# Side-chain edits in a minibinder against a HicB-like antitoxin

The target is the HicB-like antitoxin of toxin-antitoxin system domain-containing protein from Pseudomonadota.

Target sequence: MYFKVNDQSVTGMSEGNQRTCNLKYDGDKQLRELTMIYPIFIFKTVEGFDGYFPDIDGCFFAGNTFADISKNAEEAFAVHIEALMNEGFPLPSPPKDPHRYIDDPRLKEEGGILGFVEIDPAKYESKAVKFNLTMSQNLLTAIDKFIATNRGYKNRSQFLAELAREKIIS

Starting binder sequence: MSEREKELQRKILSKILDIWLNQYRSGEITKKEAENFINGAEEAMKRYSQEYGDIASELAEEYLAKLN

A model of the two together, with the target as the first chain:
Amino acid sequence: MYFKVNDQSVTGMSEGNQRTCNLKYDGDKQLRELTMIYPIFIFKTVEGFDGYFPDIDGCFFAGNTFADISKNAEEAFAVHIEALMNEGFPLPSPPKDPHRYIDDPRLKEEGGILGFVEIDPAKYESKAVKFNLTMSQNLLTAIDKFIATNRGYKNRSQFLAELAREKIIS
Amino acid sequence: MSEREKELQRKILSKILDIWLNQYRSGEITKKEAENFINGAEEAMKRYSQEYGDIASELAEEYLAKLN
């Protein structure tokens, strides 16, 4: 049974200190919480409604009926995220505490409504692909040393991916 | 927003507008539906912020012309 999208090759029981607990192998809990919740701000217009995702810059939706809000917001999310990922960006994280938006002045000042959509992240997660590359030993050693002294990077893969994204976007 | 950030947002919005334009050209949506989507995007982005609204207005004018 799957616990996370990326099943761990790392074994990890309590005494093994193999980070299985840290890798969230309580699959039942993880399966029940596989969806992500994104808040949306919804505003009535003369001819329908419009809105946006406060946590995703430039992600908007619109429509004719209130009954279609969740569908329209989810469709807008999918289109926006596809475009964002085609530019090399990861799926934006949902907020940890969406309740803070209840009193958001953007809603109160314009008479908006706080809503939310449930998103299945598996639809949008890019699968990690293992591949081989060749690099001089001296350069690889320098990279490892840099990562060990710079807490902004966890490993080689993160380091290289961030550099590649930066160059592609620049 | 910096000019670099504005350019990124234009690129993202253009990809979204291209999707709707292609749906129109393939017959998946009507011209009226495409117009509604493009105009709706402009209005939603104006509500989000002035800077995003300005970006959306420029692109909406361009893409509405492509429907004719």

All structures and outcomes here are computed predictions, and none comes from an experiment.

## Trial 1: M45->T

M45->T, in binder helix 2, leaves predicted binding about level with the starting design, which remains the baseline. Methionine rests against target F60, and the shorter threonine still reaches that ring. Binder N36 and A44 pick up contacts with target E47 and G51, respectively, to no evident benefit.

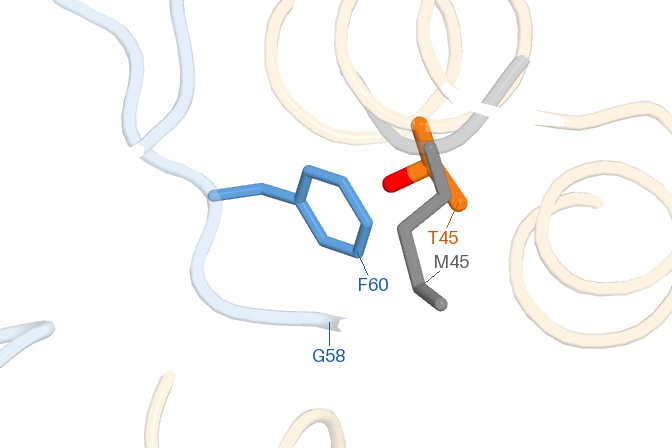
M45->T beside target G58 and F60, with the old side chain gray, the new one orange and target residues blue. Here and below, any dashes link polar atoms that lie close in one sampled model; a bond that most other predictions lack is treated as absent in the text.

## Trial 2: Y48->K + A60->K

With Y48->K + A60->K, in helices 2 and 3, the modelled interaction gets weaker, so both are dropped. Binder Y48 lies against target Y52 and D57 and hydrogen bonds to D57, while binder A60 has no consistent partner. The variant cannot be placed reliably on the target. Losing the tyrosine contacts might matter, but neither edit can be blamed individually.

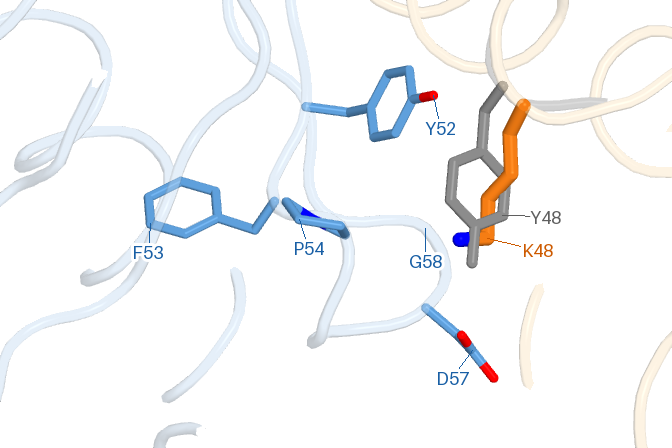
Y48->K, overlaid on the baseline pose, with target Y52, F53, P54, D57 and G58.

## Trial 3: I12->V

I12->V, in helix 1, is computed to be neutral, and the baseline stands. Valine keeps isoleucine's packing against target H80 and A83 and also meets target L84. Either branched hydrophobic residue seems to suit this helical surface.

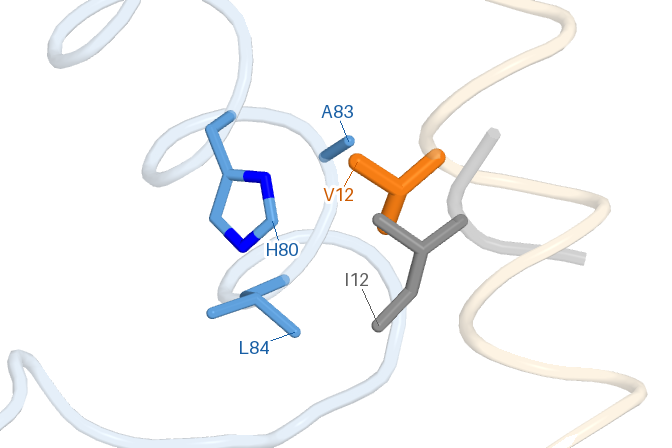
I12->V with target H80, A83 and L84.

## Trial 4: I19->L + M45->T

I19->L + M45->T roughly ties with the baseline by the score and is not kept. In helix 1, isoleucine only grazes target V79, and leucine is similarly peripheral to target E75 and V79. Binder T45 again sits on target F60. New contacts elsewhere, including a hydrogen bond from binder Q9 to the target G58 backbone, bring no net gain.

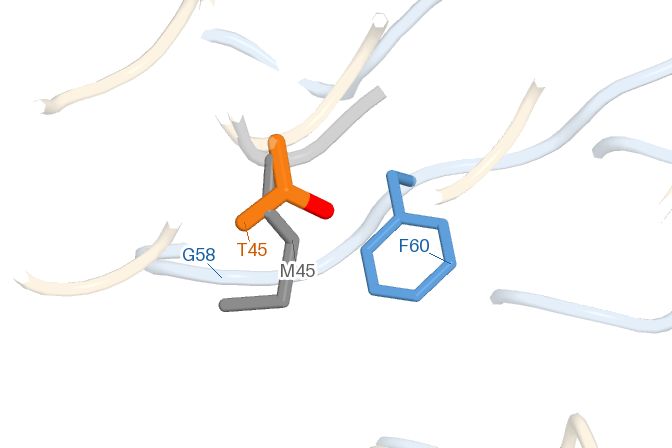
M45->T with target G58 and F60.

## Trial 5: A41->W

A41->W, in helix 2, is computed to be unfavorable and is discarded. Alanine sits directly against target F60, whereas the tryptophan variant has no dependable binding geometry. A plausible reading is that the large, rigid indole does not fit the available space.

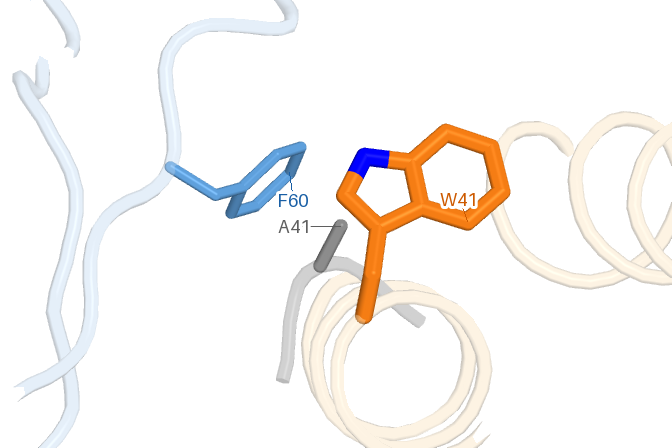
A41->W beside target F60.

## Trial 6: I19->Y

After I19->Y, predicted binding is essentially unchanged, so isoleucine stays. Tyrosine turns a glancing contact with target V79 into fuller packing, but extra contact at this part of helix 1 apparently counts for little.

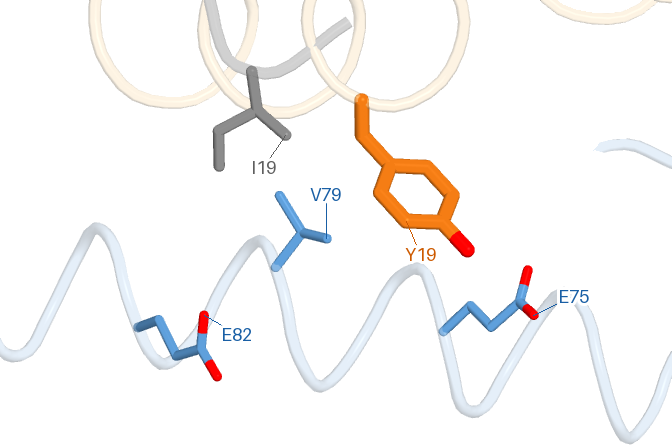
I19->Y with target E75, V79 and E82.

## Trial 7: K11->V

K11->V, in helix 1, makes little difference to the modelled interaction and is not adopted. Lysine forms a salt bridge with target E87, while valine finds no lasting partner. Charge pairs often barely repay the cost of shedding water, which may be the case here.

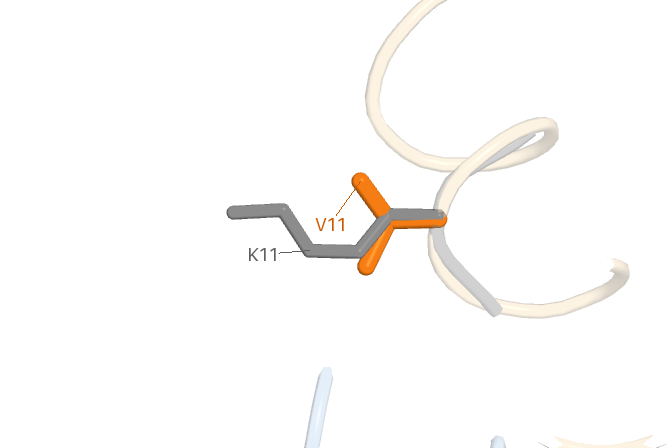
K11->V, with the old binder overlaid on the new pose and no target residue near enough to draw.

## Trial 8: A41->L + E43->S

With A41->L + E43->S, both in helix 2, predicted binding is much stronger, and this becomes the baseline. Leucine extends alanine's contact with target F60 to include F61. Serine hydrogen bonds to target D50, which glutamate only brushed.

Leucine probably fills hydrophobic space that cannot take tryptophan, and serine may relieve repulsion between acidic side chains, but their contributions cannot be separated. Elsewhere, binder N36, A44 and R47 gain packing, while binder K11 loses its salt bridge and binder L13 leaves target F60.

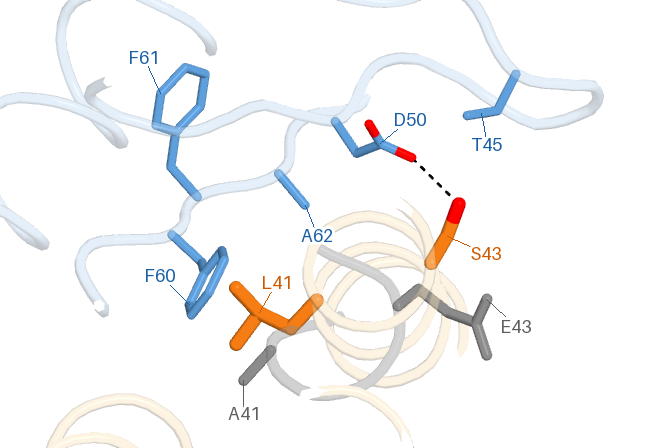
A41->L + E43->S with target T45, D50, F60, F61 and A62.

## Trial 9: M45->T

On this baseline, M45->T is superior by the score and is carried forward. Both side chains touch target F60, so the visible differences lie elsewhere. Binder Q9 meets target G58 and hydrogen bonds to its backbone, binder F37 reaches target N64, and binder R47 loses packing against target E110.

The same edit is neutral in trial 1, so its value depends on context. With L41 and S43 in the binder, a shorter residue may let the helices settle more closely.

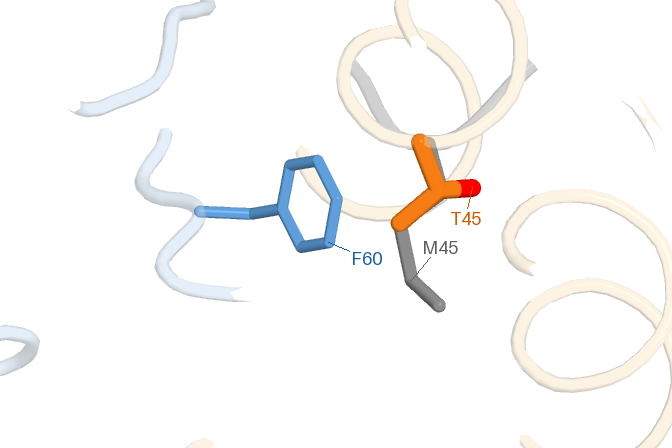
M45->T beside target F60.

## Trial 10: Y48->K

Y48->K alone leaves the modelled interaction about as strong as before, and tyrosine is retained. Lysine trades the hydrogen bond to target D57 for a salt bridge and still touches target F60, but loses target Y52 and approaches the positive charge of target R106. These effects may cancel. Both the background and the absence of A60->K distinguish this from trial 2, whose cause remains open.

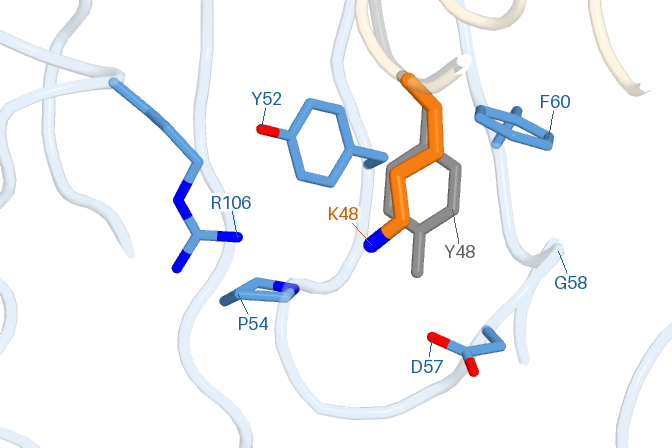
Y48->K with target Y52, P54, D57, G58, F60 and R106.

## Trial 11: R4->Y

By the score, R4->Y in helix 1 is on a par with the baseline, which stays in place. Arginine lies along the target's C-terminal tail, hydrogen bonding to the backbone of I168 and S170. Tyrosine instead hydrogen bonds to target E87 and leans on target F89, I168 and I169, apparently an even exchange.

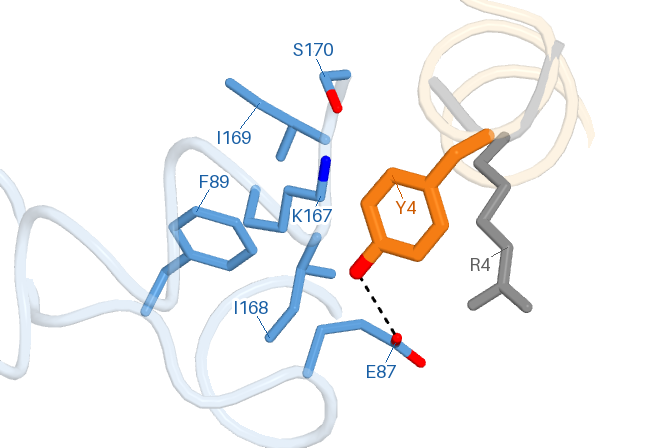
R4->Y with target E87, F89 and K167 through S170.

## Trial 12: F37->L

F37->L, in helix 2, is computed to be favorable and joins the baseline. Phenylalanine contacts target G63 and N64, and leucine keeps these while adding target A62. Alanine and glycine make for a shallow strand surface, which a compact aliphatic side chain may follow better than a rigid ring.

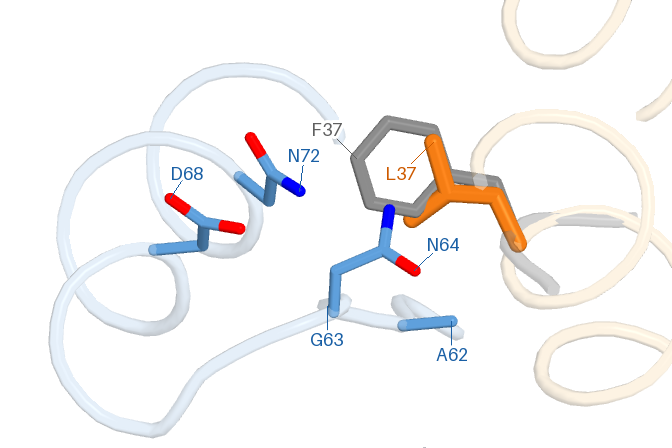
F37->L with target A62, G63, N64, D68 and N72.

## Trial 13: T45->W

T45->W is inferior by the score, so threonine stays. Tryptophan still touches target F60, but binder Y52 loses its hydrogen bond and packing with target D57. Binder R47 also shifts its packing from target D50 to target Y52 and E110. The added bulk seems to disturb neighboring contacts.

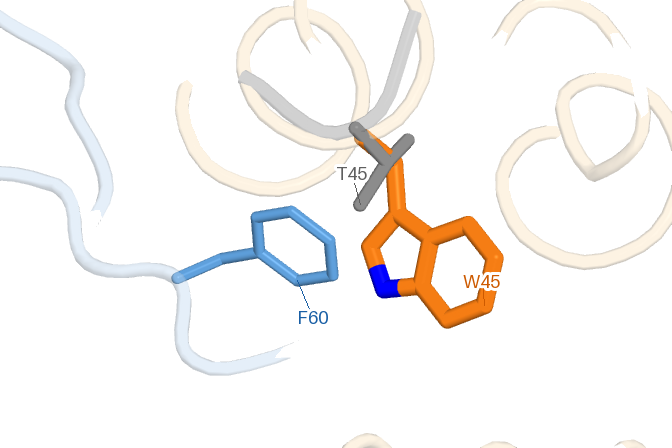
T45->W beside target F60.

## Trial 14: K32->I

With K32->I, in helix 2, predicted binding holds steady, and the edit is left out. Lysine only skims target E47, and isoleucine makes no persistent contact, suggesting that little is at stake at this edge of the interface.

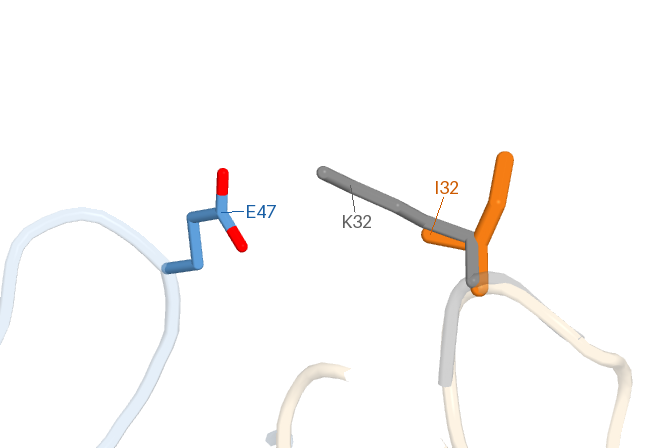
K32->I near target E47.

## Trial 15: L41->F + A44->Y

Under L41->F + A44->Y, both in helix 2, the modelled interaction gets much weaker, and neither is kept. Phenylalanine contacts target F60 and F61, as leucine does. Binder A44 nestles against target D50, G51 and F60, whereas tyrosine gives up F60 and reaches target F43 and Y52.

The hydrogen bonds from binder N36 to target N64 and from binder S43 to target D50 disappear, as does binder R47's packing on target F43. The larger rings may wedge the helix away, though either edit or both could be responsible.

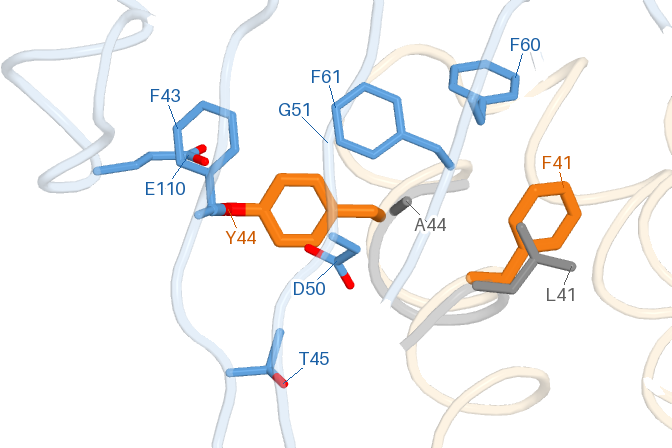
L41->F + A44->Y with target F43, T45, D50, G51, F60, F61 and E110.

## Trial 16: Q9->T + Y48->V

Q9->T + Y48->V, in helices 1 and 2, is computed to be about neutral, and the baseline is unchanged. Threonine loses glutamine's packing and backbone hydrogen bond at target G58. Valine keeps target Y52 and F60 but loses D57. Binder Y52 moves its hydrogen bond from target D57 to the G58 backbone, which may partly compensate.

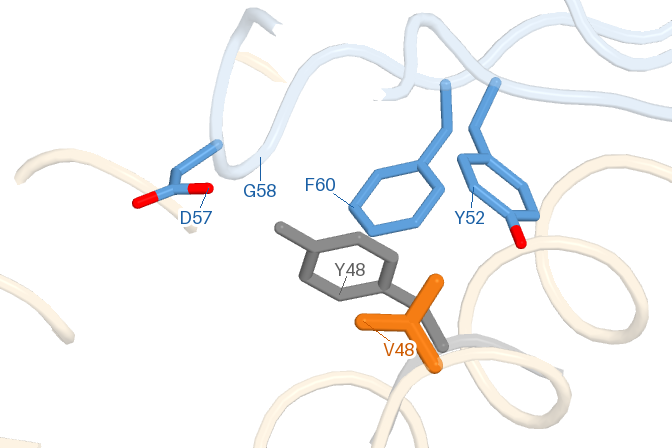
Y48->V with target Y52, D57, G58 and F60.

## The best design and what the predictions favor

The best design is the baseline from trial 12, carrying F37->L + A41->L + E43->S + M45->T. Its predicted binding is much stronger than that of the starting design, and its interface is modelled with confidence.

Final binder sequence: MSEREKELQRKILSKILDIWLNQYRSGEITKKEAENLINGLESATKRYSQEYGDIASELAEEYLAKLN

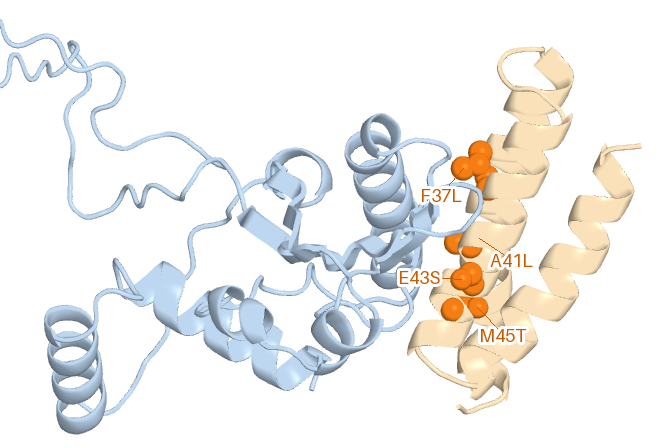
The final complex, with the target pale blue, the binder pale orange and side chains that differ from the start as orange spheres.

The predictions favor modestly sized side chains where binder helix 2 crosses target F60 through N64: leucine at 37, leucine at 41 (tested together with serine at 43), alanine at 44 and, in that setting, threonine at 45. Polar contacts surround this patch, with binder S43 hydrogen bonding to target D50, binder N36 to target N64, and binder R47 pairing with target D50 and E110.

Helix 1 adds hydrophobic packing, from binder I12 and I16 onto target A76, V79, H80 and A83. Binder positions 4, 11, 12, 19 and 32 tolerate the replacements tried, as do 9 and 48 on the later baselines. The predictions argue against large aromatics on the central face of binder helix 2: phenylalanine at 37, tryptophan at 41 or 45, and phenylalanine at 41 combined with tyrosine at 44.